Interviewer: The target is a TfoX/Sxy family protein from a Chloroflexota bacterium, and the binder is a 70-residue minibinder.

Target: MAKSAGAPRGGSGWEKSPPELVRWFEAITSGIDGIERRQMFGYPAAFANGYMFTGLHQTNWVIRLPGDAFAELQSLGGRPFEPMAGRPMSGFLAFPPELVDGGAPALGPWLERALDYVRSLPPKESGRKSR

Starting binder: NEPEALFKNLPNLDDYTKAMIKYQGGMALKRARAMEAAGDTESEEYKRYRRYADLYLEAVKRGIIEPAPQ

The two are predicted to dock like this:
Amino acid sequence: MAKSAGAPRGGSGWEKSPPELVRWFEAITSGIDGIERRQMFGYPAAFANGYMFTGLHQTNWVIRLPGDAFAELQSLGGRPFEPMAGRPMSGFLAFPPELVDGGAPALGPWLERALDYVRSLPPKESGRKSR
Amino acid sequence: NEPEALFKNLPNLDDYTKAMIKYQGGMALKRARAMEAAGDTESEEYKRYRRYADLYLEAVKRGIIEPAPQ
Repeated sequence: MAKSAGAPRGGSGWEKSPPELVRWFEAITSGIDGIERRQMFGYPAAFANGYMFTGLHQTNWVIRLPGDAFAELQSLGGRPFEPMAGRPMSGFLAFPPELVDGGAPALGPWLERALDYVRSLPPKESGRKSR
Repeated sequence: NEPEALFKNLPNLDDYTKAMIKYQGGMALKRARAMEAAGDTESEEYKRYRRYADLYLEAVKRGIIEPAPQ
């Protein structure tokens, strides 16, 4: 559909993720044990140990990584995640599109590193037990 | 249902969730107010923005997050 000439509005910050990206995210993360999946402002996200480690935002697939893995992914074209333009969030990157195009074989090792990282952090629990 | 679950857990939110409430919720408030000024308060899009705007305002009121920059 040809709407090539609209005034450029910097994205509203809330465009929906493409449905195929959502389906890939949900398919790939459904194979991961011990995580909690949530909807965050209409975007799917995965949590472990009380921390988000991967999720979608608009057209981006976002991942949380420790310093060495963060630097490595950034060198491969990962870009800082900005929940608002100009406000990069420390420790979070968006996958470069070509890595996303590689699907589970390309993304899986990164997801494992992110998961291992958040599992190493002090637990952050919203649920209590007993009583 | 998602905003209600976040309301229940406001004091124990992780850093990513707080950032999303601050920045996406703040934008939702801006969008909701613009839609109200245009008289568009019946759409599902408006109602969704307004729910998240209210979450943002409550989080700010409770001191869980700082207000987003304009």

Where do they meet?

Designer: The binder's second helix lies against target strands bearing Met40, Met52, His57, Arg64 and Phe92, and loops bearing Trp14, Phe41, Phe81 and Met89. All structures and outcomes here are computed predictions, not laboratory measurements.

Interviewer: What does Y23F do in that helix?

Designer: It is predicted to be tolerated, and the starting design remains the incumbent, our best so far. Either ring rests against target Pro83, Met84 and Arg87, so the hydroxyl seems dispensable.

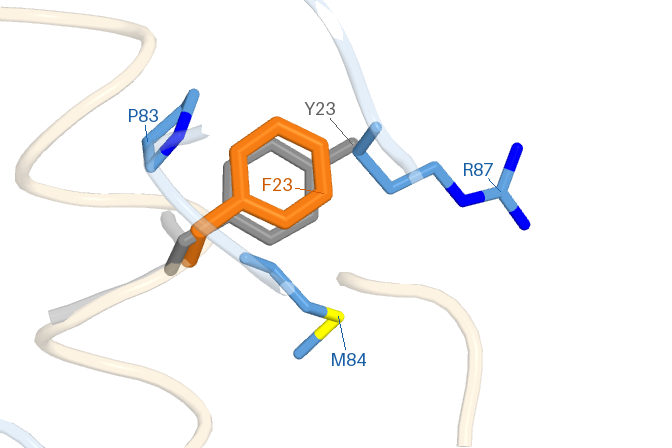
Y23F, with the old side chain gray, the new one orange, and target Pro83, Met84 and Arg87 blue. Throughout, dashed lines are the polar contacts of just the one model drawn; some don't hold up in repeat predictions, and the text doesn't count them.

Interviewer: And Y16L, earlier in the helix?

Designer: This mutant is a far poorer predicted binder. Tyrosine nestles among target Met52, Phe81, Met89 and Phe92, whereas leucine yields no reliable binding arrangement. It probably cannot fill the ring's space.

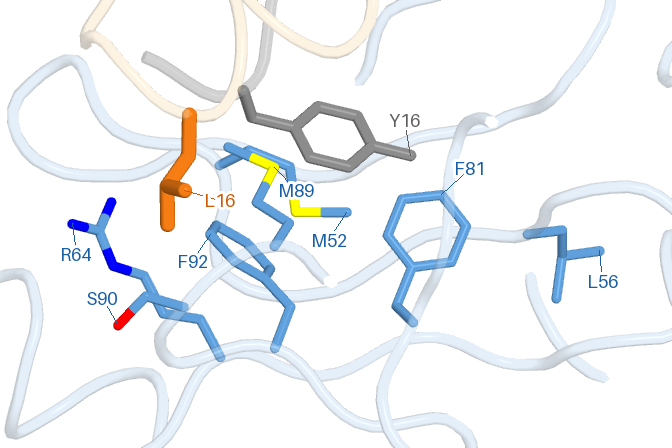
Y16L among target Met52, Phe81, Met89 and Phe92.

Interviewer: What about D14M, in the preceding loop?

Designer: It is predicted to be severely damaging. Aspartate only grazes the target around Tyr51 and Met52, so its contacts do not explain why the mutant cannot be placed reliably.

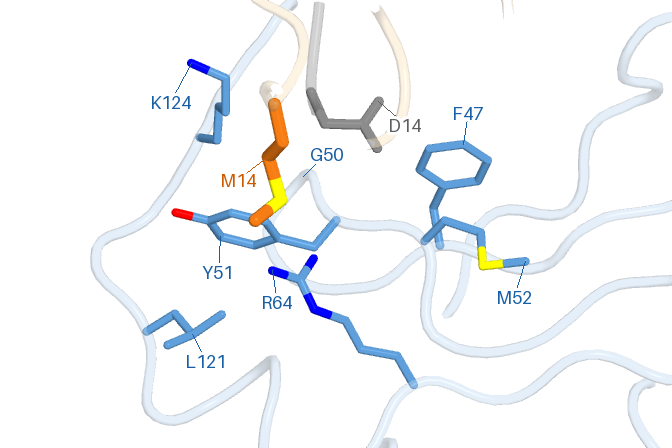
D14M near target Phe47, Tyr51, Met52 and Lys124.

Interviewer: How does Y52F fare in the third helix?

Designer: Predicted binding is about level, so the incumbent stays. Phenylalanine keeps the packing against target Trp14 and Phe41, which apparently depends on the ring.

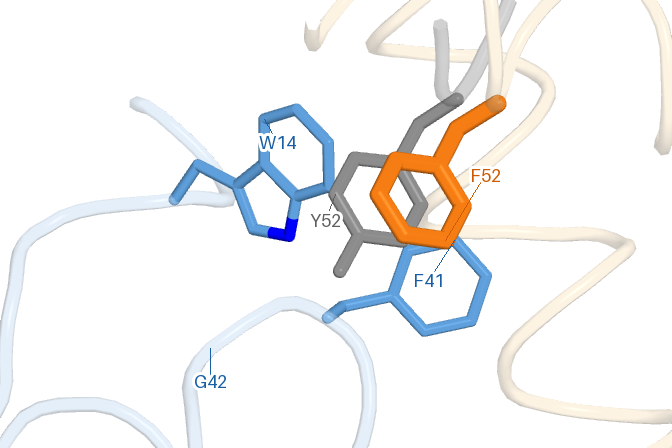
Y52F beside target Trp14 and Phe41.

Interviewer: What happens with N12Y/D14Y/Y49E?

Designer: The combination is predicted to be very damaging, leaving no credible complex. Bulky rings replace loop residues that skim the target, and a charge replaces the third-helix ring against target Trp14. Any of these could be responsible.

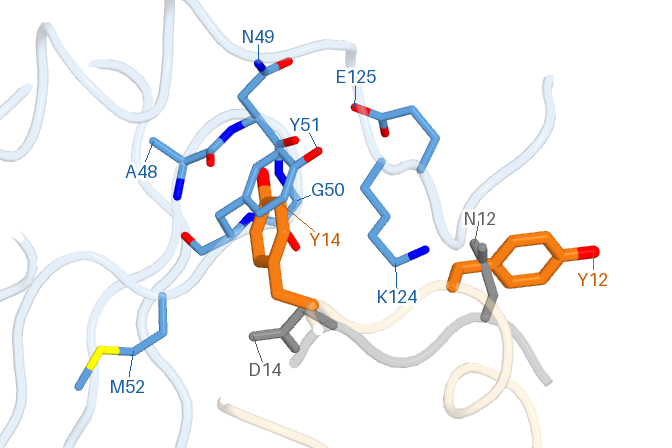
N12Y and D14Y near target Tyr51, Met52, Lys124 and Glu125.

Interviewer: And Y16E?

Designer: It makes a much poorer predicted binder. Glutamate touches target Ser90 instead of the hydrophobic cluster, the binder shifts, and binder Asp15 loses its salt bridge to target Arg64. A carboxylate presumably suits that greasy pocket badly.

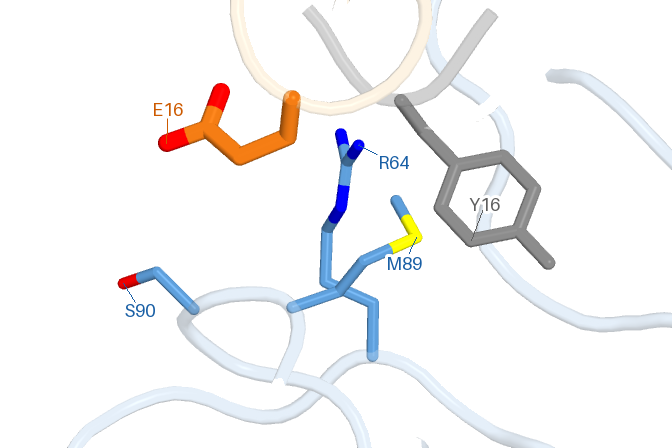
Y16E with target Arg64, Met89 and Ser90.

Interviewer: What of M20V, in the second helix?

Designer: That is predicted to be damaging, though less so. Methionine reaches target Phe41 and His57, while valine keeps only Phe41, probably because it is shorter.

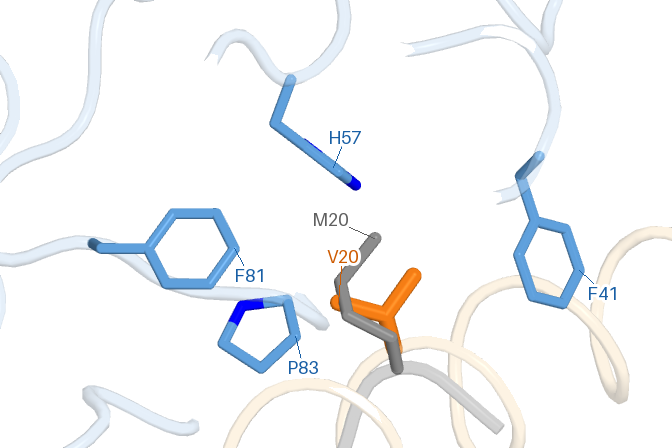
M20V beside target Phe41 and His57.

Interviewer: How about Y16M?

Designer: The mutant is a far poorer predicted binder, with no dependable placement. Methionine is hydrophobic, yet it cannot stand in for tyrosine against target Phe81 and Phe92. Taken with leucine and glutamate, this suggests the pocket wants a broad aromatic ring.

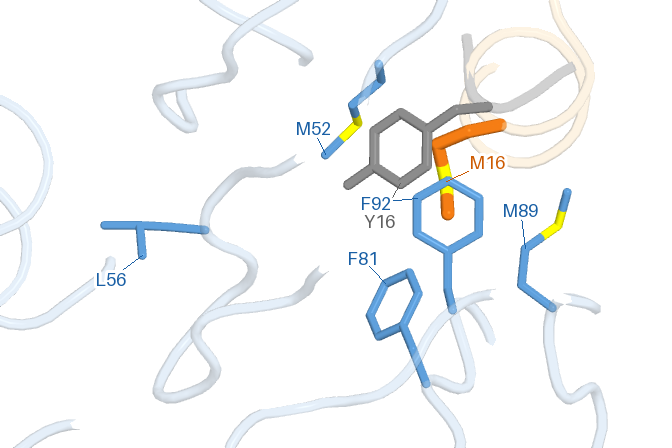
Y16M among target Met52, Phe81, Met89 and Phe92.

Interviewer: What does D14S/Q24T/Y49L give?

Designer: It is predicted to be strongly damaging, and the docking becomes uncertain. Binder Gln24 hydrogen-bonds to target His57 and the Gly13 backbone, which threonine may not reach. The loop and the contact with target Trp14 are also mutated, so the cause is unresolved.

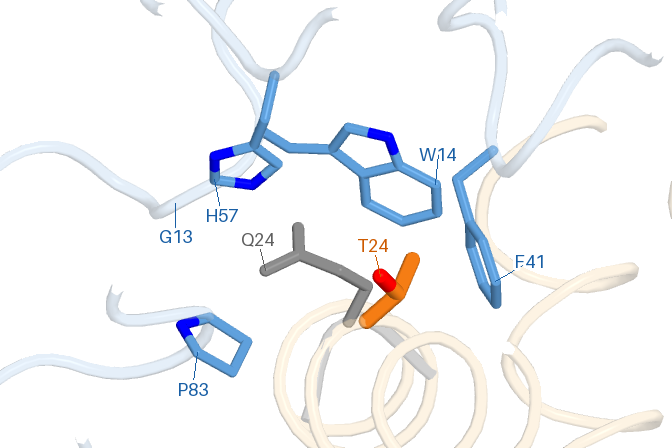
Q24T near target Gly13, Trp14, Phe41 and His57.

Interviewer: And T17S, in the second helix?

Designer: This is a better predicted binder and becomes the incumbent. Threonine presses on target Met40, whereas serine just brushes Met40 and Phe47. Binder Asp14 gains packing against target Tyr51 and a hydrogen bond to the Met52 backbone. Losing the methyl may let the loop settle, although those gains also appear with Y23F and Y52F.

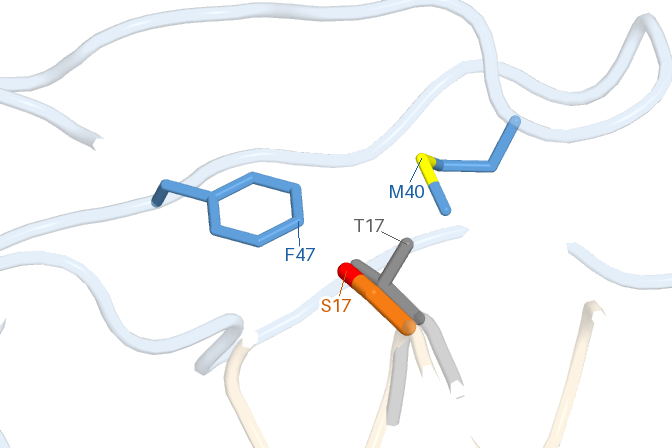
T17S beside target Met40 and Phe47.

Interviewer: With Ser17 carried forward, what does D15Y do?

Designer: It is predicted to be severely damaging, with no convincing fit. Aspartate touches target Met89 and forms a salt bridge with Arg64. A bulky neutral ring cannot supply that charge pairing, which likely explains the loss.

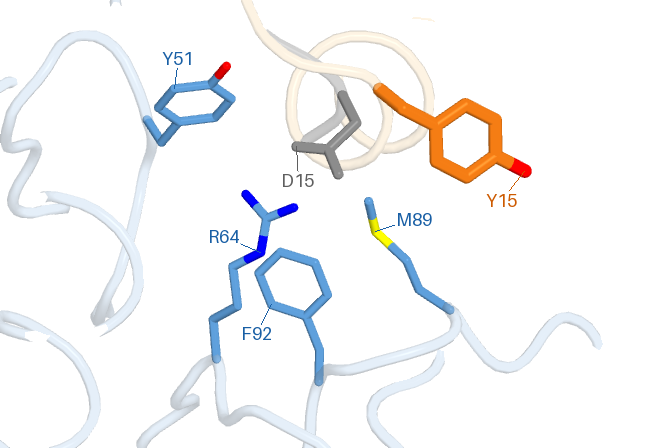
D15Y near target Arg64 and Met89.

Interviewer: What about R48H, in the third helix?

Designer: The mutation is predicted to be tolerated, but is not kept. A hydrogen bond to the target's Phe41 backbone gives way to packing against Trp14, perhaps an even trade.

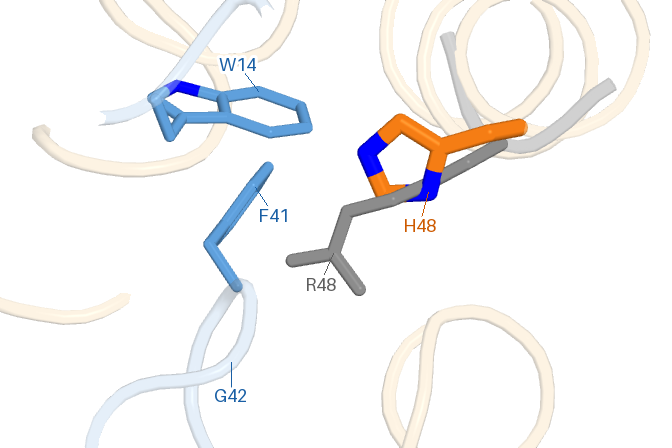
R48H beside target Trp14 and Phe41.

Interviewer: And E2V/E45R/Y49L?

Designer: Predicted binding hardly changes, and the incumbent stands. In the first helix, valine gives up glutamate's contacts with target Gln39, Met40 and Phe41. Binder Arg45 finds no lasting partner, while Leu49 preserves the packing against target Trp14.

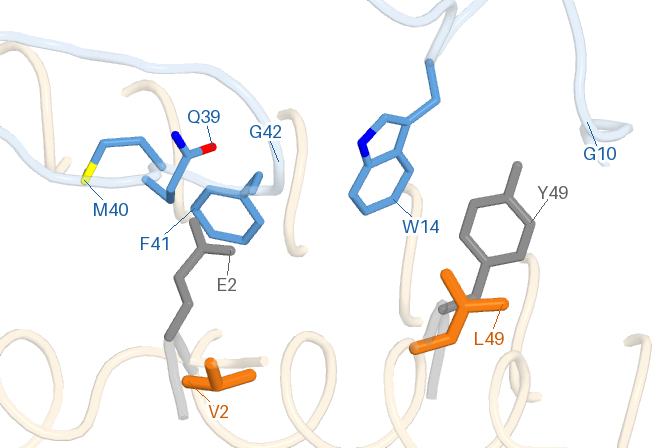
E2V and Y49L with target Trp14, Gln39, Met40 and Phe41.

Interviewer: How does D40N fare?

Designer: It is predicted to be neutral and is left behind. Neither side chain at this binder loop position engages the target consistently.

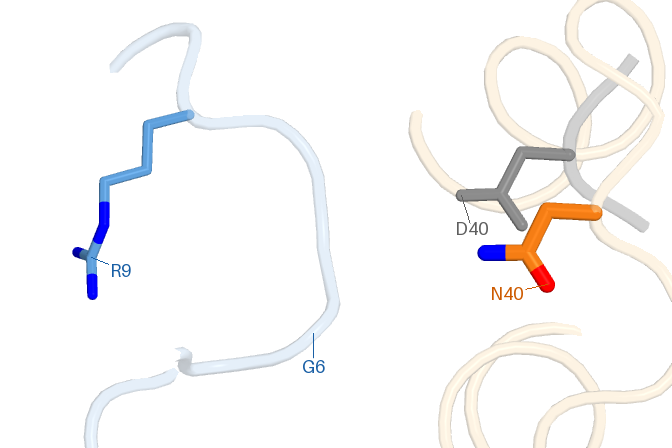
D40N with target Gly6 and Arg9.

Interviewer: What about Q24Y, in the second helix?

Designer: It is predicted to be advantageous, giving a new incumbent. Tyrosine retains glutamine's contact with target Phe41 and hydrogen bond to His57, exchanges a backbone hydrogen bond at Pro83 for one at Gly13, and adds packing against Trp14, Tyr43 and His57. A ring with a polar tip seems well matched to this aromatic pocket.

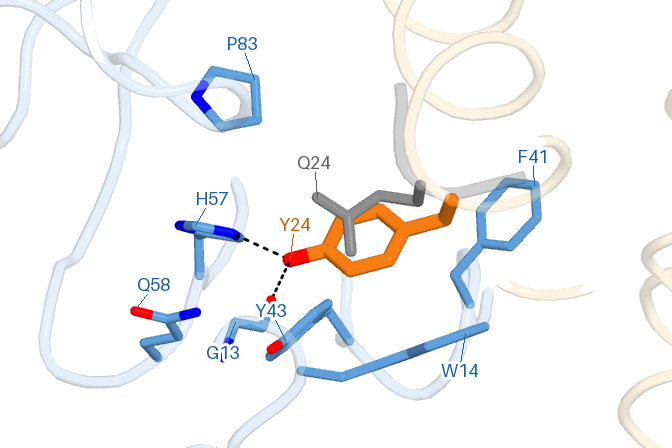
Q24Y among target Gly13, Trp14, Phe41, Tyr43 and His57.

Interviewer: On that background, what does P11D/Y49L/I65V do?

Designer: The mutant is a better predicted binder and takes over. Binder loop positions 11 and 65 have no stable target contact before or after. Leucine stays against target Trp14 but loses tyrosine's contacts with Pro8 and Arg9. The contacts do not explain the gain, and no single mutation can take credit.

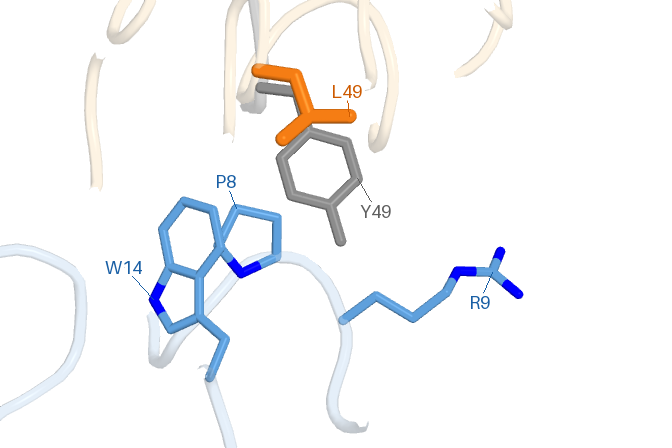
Y49L near target Pro8, Arg9 and Trp14.

Interviewer: And A5V, in the first helix?

Designer: It is predicted to be tolerated, without displacing the incumbent. Neither alanine nor valine makes lasting contact with the target.

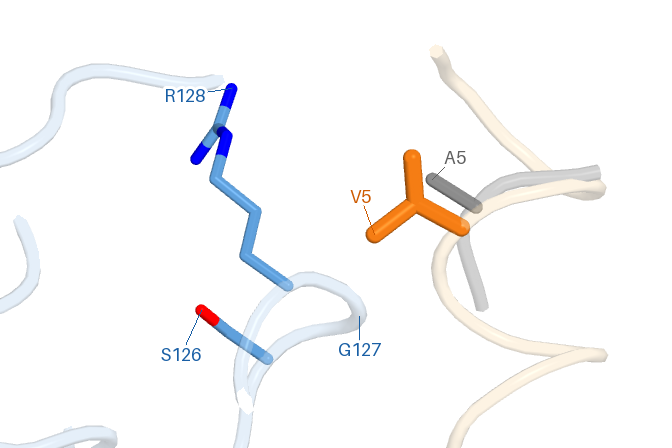
A5V with target Ser126, Gly127 and Arg128.

Interviewer: Which design is best overall?

Designer: The one carrying P11D/T17S/Q24Y/Y49L/I65V. It is a far better predicted binder than the start, with a confidently modelled interface.

Final binder: NEPEALFKNLDNLDDYSKAMIKYYGGMALKRARAMEAAGDTESEEYKRLRRYADLYLEAVKRGIVEPAPQ

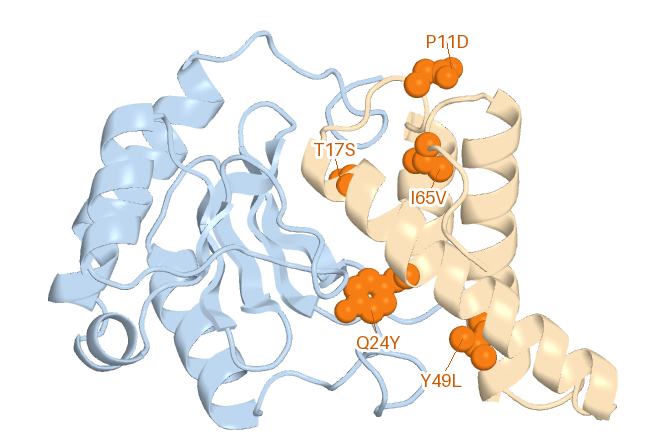
The final complex, with the target pale blue, the binder pale orange and the mutated side chains as orange spheres.

Interviewer: So what does this target want from a binder?

Designer: The predictions favor an interface carried by the second helix. Binder Tyr16 fills the hydrophobic pocket around target Met52, Phe81 and Phe92, while binder Tyr24 combines aromatic packing with hydrogen bonds near target Trp14 and His57. They also favor an acid at binder position 15 facing target Arg64, a small serine at 17 and a long hydrophobic side chain at 20.

Outside that helix, they favor keeping binder Asp14 by the target's Met52 backbone, and covering target Trp14 with hydrophobic groups: leucine or tyrosine at binder position 49, and tyrosine or phenylalanine at 52. The changes to avoid in the binder are removing the ring at 16, shortening 20 to valine, and replacing the aspartates at 14 or 15 with larger neutral side chains.